Tuning a nanobody against a PqqD family protein

The starting design was a 118-residue nanobody (VHH) that lay along a strand and a neighbouring helix of its target, a PqqD family protein from Bacteroidales. All structures and binding effects described here were computed, and none was measured. Residues are numbered sequentially along each chain, without an antibody numbering scheme.

Target sequence: MVRLDGFLFLKYEIIMRINTKFKLRDIAGETIIVNQGTPEADLTRIISLNTSARLLWNELSDKDFLIEDAAEILMEHYSVSEETAKKDATVWVDALKKCGIISAD

Starting nanobody: QVQLVETGGGLVQPGGSLKLSCAASGSVSDIKAMGWYRQAPGKQRELVATMFGGGITISEDSVKGRFTISRDNAKNTVYLQMNSLKPEDTAVYYCNAESYSDPGKEYWGQGTQVTVSS

A model of the two together, with the target as the first chain:
Amino acid sequence: MVRLDGFLFLKYEIIMRINTKFKLRDIAGETIIVNQGTPEADLTRIISLNTSARLLWNELSDKDFLIEDAAEILMEHYSVSEETAKKDATVWVDALKKCGIISAD
Amino acid sequence: QVQLVETGGGLVQPGGSLKLSCAASGSVSDIKAMGWYRQAPGKQRELVATMFGGGITISEDSVKGRFTISRDNAKNTVYLQMNSLKPEDTAVYYCNAESYSDPGKEYWGQGTQVTVSS
């Protein structure tokens, strides 16, 4: 945070984190998210990740991250534009937030 | 606006297979997720499976291993391969799409009947 001419410029960025109670498990050639925190939790849905979605999970687990961090990972591993990477990262985050797997402060 | 057209429903014996197709047209770049819901007589419409951009697939546990969702991005078409069909899979199957730019907005097809009976 930097003060200039008596102005306080507040940059508002949403920091995200994968909830540590969720882990990946490979079952029958699919990568699936499992909840290890409460075995009696109602798990009527199965959430699976393709190769790029798994890459994002593996790179970002155990970290606080921004959308830009996820987009950079995609650009480092794939031939995609920044616009495409940000869109894909945003949808990846939105899907996992909808499922309660990613928290955003 | 987005329009969704389902095909592939029909009558099949228990243990049989069907493949549903749903083609999207219109503002297809606004679609962040496409998938399938079903509604059996006297029951609420329920999620079967949906594919998000970004590589996430969400499916109901009861169909896992029997139903496979896939997508052809060039055709803006989502498929539902249904194997080992059971009488309890009898329902109208609806294609669904979620808007990227307008949160909470969804698009629905007209539905296709799947009947599993001997």

The binder's G55, T57 and S59, in CDR2, and its framework D61 made backbone hydrogen bonds with the target's N50, S48, I46 and T44, respectively. Between them, the binder's I56 and I58 packed against largely hydrophobic surface, while F52 and parts of CDR1 and CDR3 met the helix around target V91. Salt bridges joined binder E60, K64 and E98 to target R45, E30 and K98. A script chose the mutations, and each round was compared with the current lead, initially this design.

Round 1. Two binder mutations came together: T to I at position 57 in CDR2 and E to T at position 98 in CDR3. T57 had paired through its backbone with target S48, and E98 had formed the salt bridge to target K98. The modelled interaction became far weaker, and both were dropped. No reliable pose emerged. Losing the charge pair may have hurt, but the two effects could not be separated.

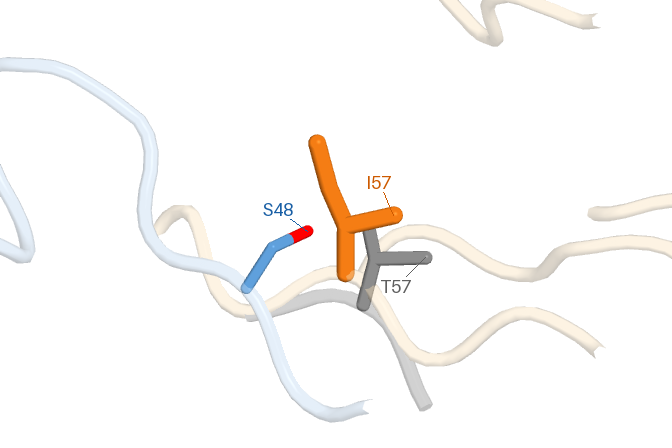
T to I at position 57 beside target S48, with the old side chain in gray, the new one in orange and target residues in blue. Each close-up shows one of several predicted models, with close polar atoms joined by dashes; only those that persist from model to model count as bonds in the text.

Round 2. The mutation was S to G at position 59 in CDR2, where serine had made a backbone bond to target I46. This weakened the modelled interaction and was not kept. The bond survived, so the cost may have come from glycine's flexibility, which makes an extended strand harder to hold in place.

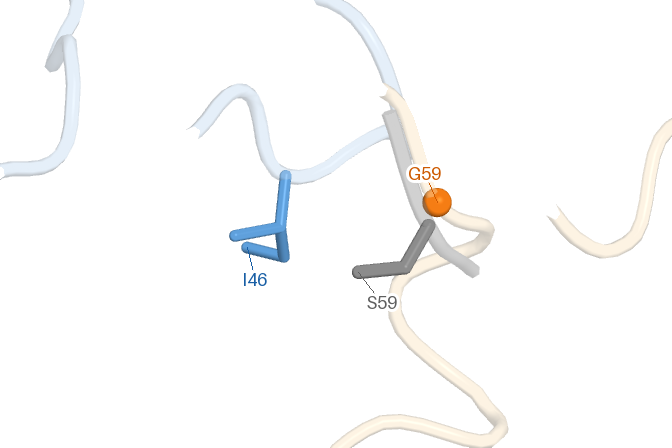
S to G at position 59, with target I46.

Round 3. Position 57, the backbone partner of target S48, went from T to N. The modelled interaction was weaker, leaving the current lead unchanged. N57 kept the backbone bond, but binder E60 lost its salt bridge to target R45. Asparagine favors strands less than threonine does and may have loosened this segment.

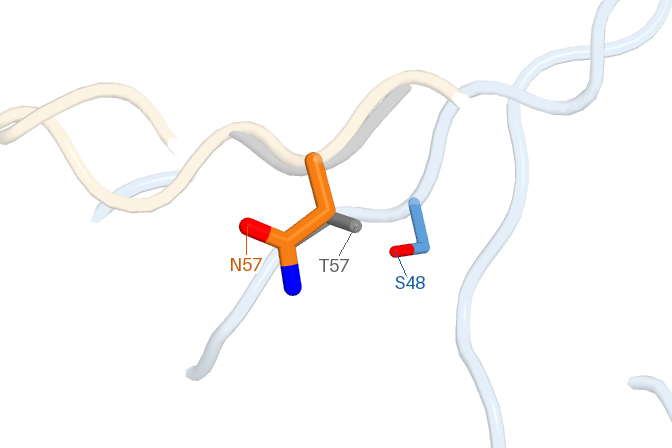
T to N at position 57, with target S48.

Round 4. This round combined S to Y at position 29 in CDR1 with G to L at position 53 in CDR2. The backbone of S29 had hydrogen-bonded to target K87, while G53 had only grazed target V91. The modelled interaction grew stronger, and the double mutant became the current lead. Y29 kept the backbone bond, and L53 packed against V91. Covering more of that hydrophobic side chain was a plausible benefit, though neither mutation was tested alone.

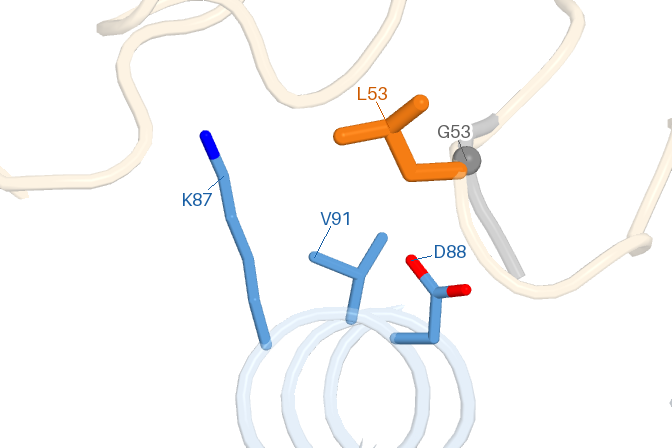
G to L at position 53, with target K87, D88 and V91.

Round 5. Next came G to Y at position 55 in CDR2, whose backbone had paired with target N50. The result was a much weaker modelled interaction, and glycine stayed. Y55 retained the pairing, packed against target N50, S52 and D88, and hydrogen-bonded to D88. Binder G54 also gained a bond to N50, while binder K32 lost contact with target V91. The added contacts did not explain the result, but the rigid ring may have fitted only by displacing its neighbours.

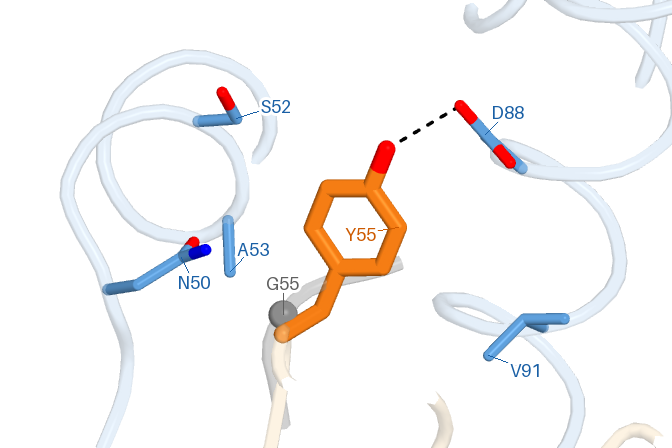
G to Y at position 55, with target N50, S52, A53, D88 and V91.

Round 6. The binder took Y to Q at position 29 and F to Q at position 52. Y29 had made the backbone bond to target K87, and F52, in CDR2, had rested on target V91 and A95. With both changed, the modelled interaction weakened sharply, and the pair was discarded. The pose was too uncertain to read. Polar glutamine probably covered that hydrophobic patch poorly, although position 29 may have contributed too.

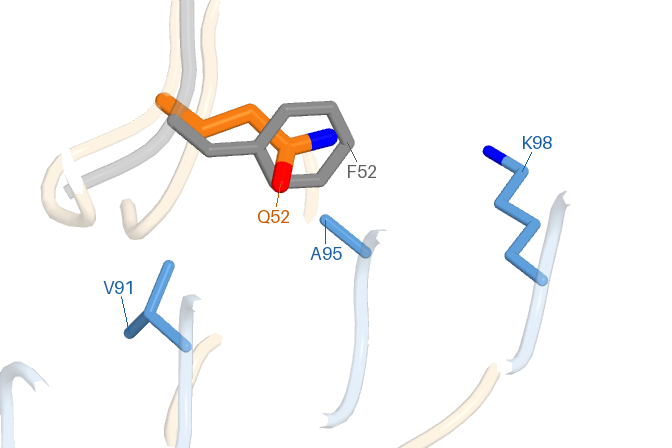
F to Q at position 52, with target V91, A95 and K98.

Round 7. Adjacent CDR2 residues changed, I to F at position 56 and T to E at position 57. I56 had nestled among target L49, W92, A95 and L96, and T57 had paired with target S48. A far weaker modelled interaction ruled out the combination, which had no dependable pose. The ring may have overfilled the pocket, glutamate may have suited the strand less well, or both.

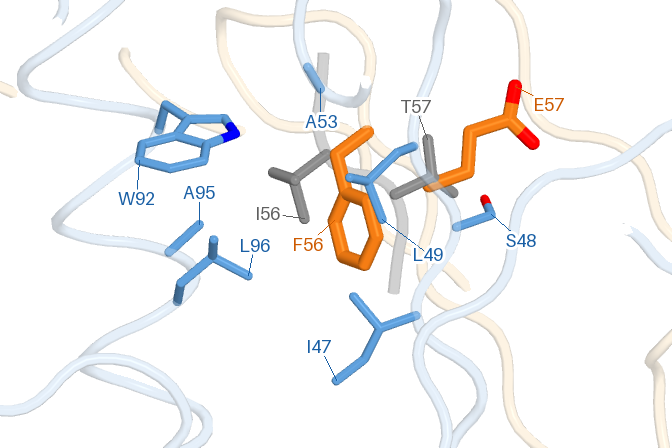
I to F at position 56 and T to E at position 57, laid onto the earlier design's pose, with target residues including S48, L49, W92, A95 and L96.

Round 8. The serine paired with target I46 was changed, S to T at position 59. The modelled interaction strengthened, and T59 joined the current lead. It made the same backbone bond and no new contact. Threonine branches at its beta carbon and favors extended strands, so it may have steadied the pairing. That would also fit the loss with glycine in round 2.

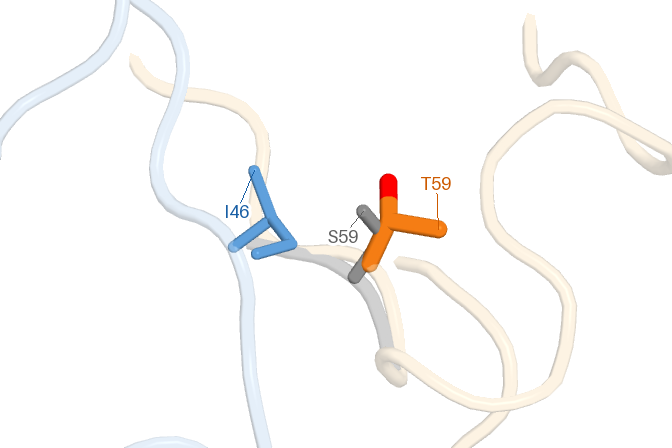
S to T at position 59, with target I46.

Round 9. In CDR1, where lysine had leaned on target V91, the mutation was K to L at position 32. It left the modelled interaction much weaker and was set aside. L32 still touched V91, but binder F52 no longer did, and binder Y29 lost its bond to target K87. Branched leucine may have crowded a spot that the slender lysine chain could share.

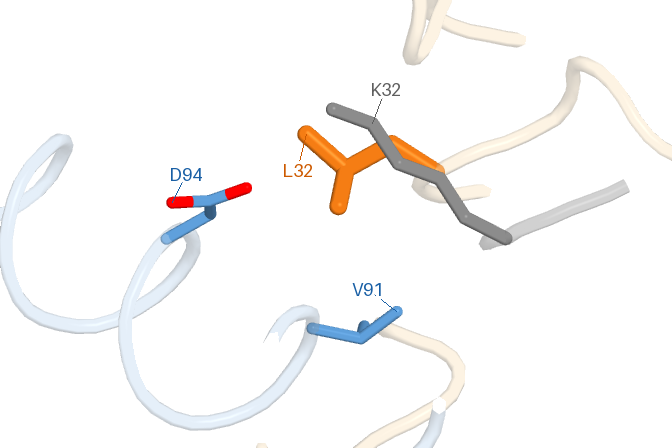
K to L at position 32, with target V91 and D94.

Round 10. The mutation I to F at position 58 replaced a CDR2 side chain that packed against target R45 in the current lead. The modelled interaction fell off steeply, so isoleucine remained. With no trustworthy pose, the cause was uncertain, but a bulky ring could have pushed the paired strands apart.

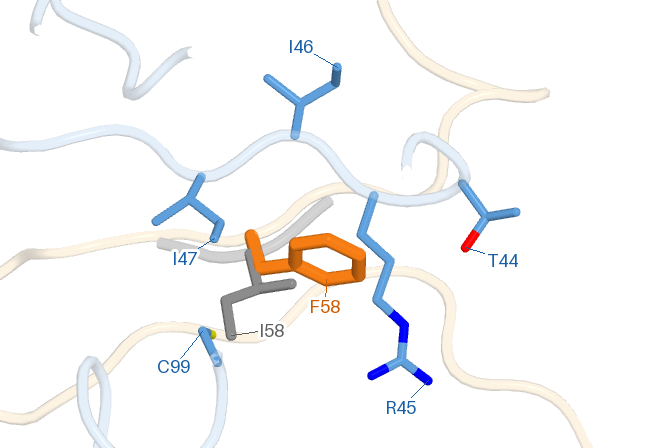
I to F at position 58, laid onto the earlier design's pose, with target T44, R45, I46, I47 and C99.

Round 11. This variant carried I to Y at position 56 and I to V at position 58. I56 had contacted target L49, W92, A95 and L96, and I58 had contacted target R45. Together they made the modelled interaction far weaker, and neither was retained. No convincing pose was found. As in round 7, an aromatic residue at 56 may have been too large, but the smaller valine could also have cost packing.

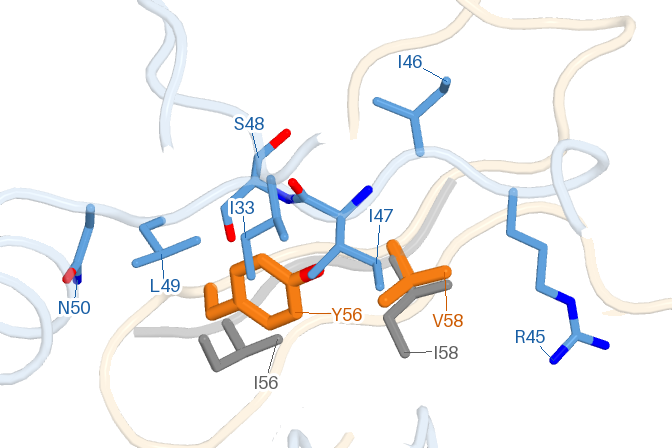
I to Y at position 56 and I to V at position 58, laid onto the earlier design's pose, with target I33 and R45 through N50.

Round 12. The mutation was G to H at position 54 in CDR2. This glycine had lightly brushed target N50, S52, A53, D88 and W92. The modelled interaction was much weaker, and the current lead stood. The variant could not be placed with confidence. Glycine may have been needed for its small size or for backbone angles that other residues adopt poorly.

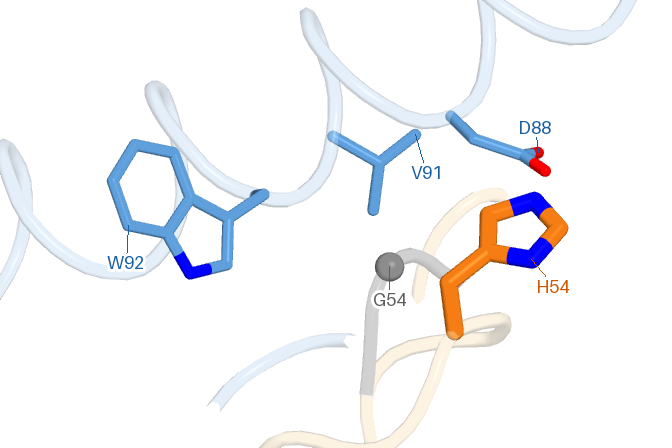
G to H at position 54, with target D88, V91 and W92.

Round 13. The backbone partner of target N50 was mutated, G to M at position 55. This gave a stronger modelled interaction and a new current lead. M55 kept the pairing and packed against target N50, D88, V91 and W92. Binder G54 gained a backbone bond to N50, while binder I56 lost contact with target L49. Tyrosine had brought that same G54 bond, so the likelier benefit was flexible methionine reaching the hydrophobic V91 and W92, which the rigid ring had not packed against.

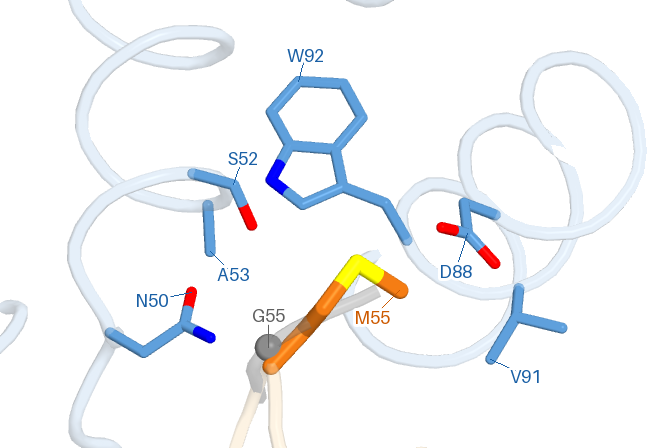
G to M at position 55, with target N50, S52, A53, D88, V91 and W92.

Round 14. The side chain resting on target V91 changed from L to I at position 53. The modelled interaction weakened, so leucine stayed. I53 still touched V91 and added contact with target D88. Branching closer to the backbone may have strained the loop or pressed a nonpolar group against that charged residue.

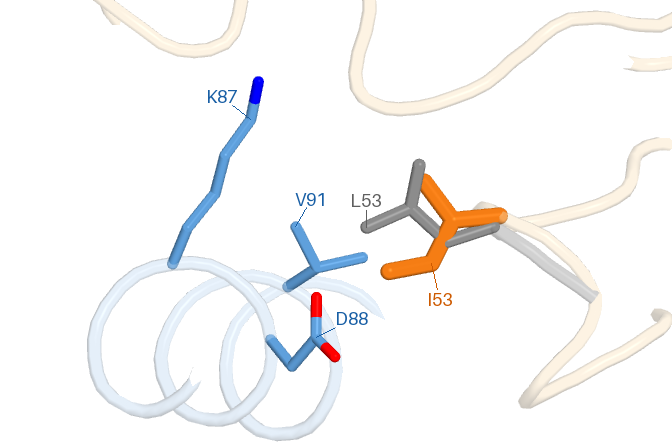
L to I at position 53, with target K87, D88 and V91.

Round 15. In CDR3, Y to K at position 100 replaced a ring that had lain across target K87, T90 and V91. A weaker modelled interaction followed, and the mutation was dropped. K100 found no lasting contact, and binder Y29 lost its bond to K87. Lysine lacked the broad packing face, and K87 may have repelled its positive charge.

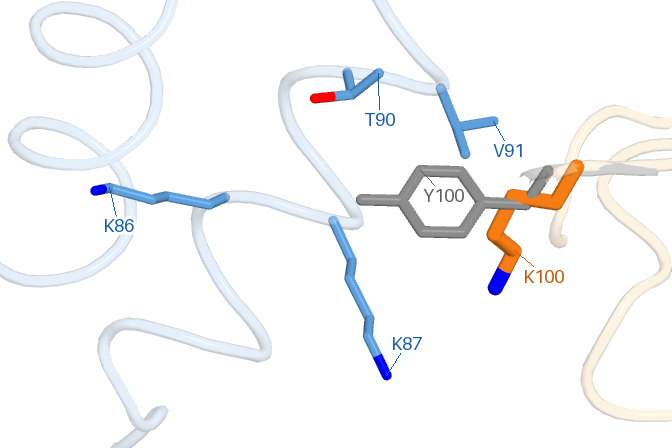
Y to K at position 100, with target K86, K87, T90 and V91.

Round 16. The mutation was G to L at position 54, whose backbone now hydrogen-bonded to target N50. The modelled interaction came out weaker, and glycine was retained. L54 kept that bond and binder I56 regained target L49, but binder Y29 lost its bond to target K87 and binder Y100 lost contact with target T90. As with histidine, adding a side chain may have distorted the loop, here shifting contacts along the helix.

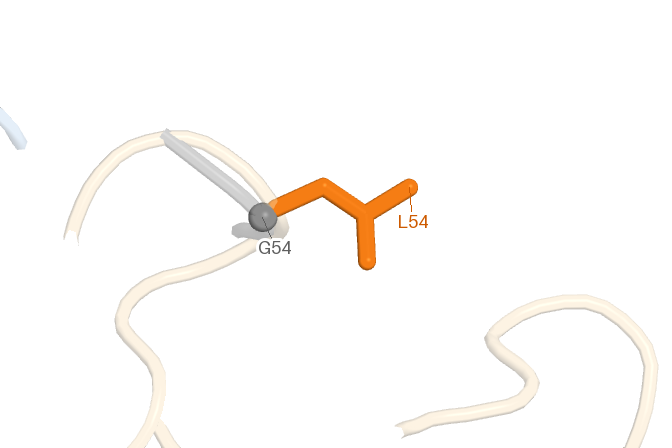
G to L at position 54, with no target residue close enough to be drawn.

The best design overall came from round 13 and carried Y29, L53, M55 and T59. Its modelled interaction was far stronger than that of the starting design, and its interface was predicted with confidence.

Final nanobody: QVQLVETGGGLVQPGGSLKLSCAASGSVYDIKAMGWYRQAPGKQRELVATMFLGMITITEDSVKGRFTISRDNAKNTVYLQMNSLKPEDTAVYYCNAESYSDPGKEYWGQGTQVTVSS

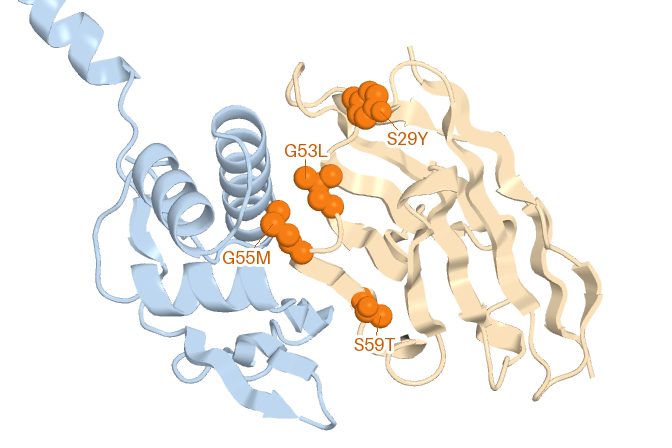
The whole final complex, with the target in pale blue, the binder in pale orange and the side chains that differ from the start as orange spheres.

For this target, the predictions favored a binder that paired backbone to backbone with target N50, S48, I46 and T44 through positions 55, 57, 59 and 61, with strand-favoring threonine at 57 and 59. They favored isoleucine at 56, against target W92, A95 and L96, and at 58, against target R45, I47 and C99. Around target V91, the preferred cover was aromatic residues at 52 and 100, leucine at 53 and flexible methionine at 55, with glycine left at 54. Binder Y29 held target K87 through its backbone, and binder K32, K64 and E98 formed salt bridges with target D94, E30 and K98.

The predictions disfavored a side chain at 54, tyrosine at 55, phenylalanine at 58, glycine at 59, asparagine at 57, isoleucine at 53, leucine at 32 and lysine at 100. Aromatic residues at 56, glutamine at 52 and loss of the charge at 98 also looked risky, although each was tested only alongside another mutation.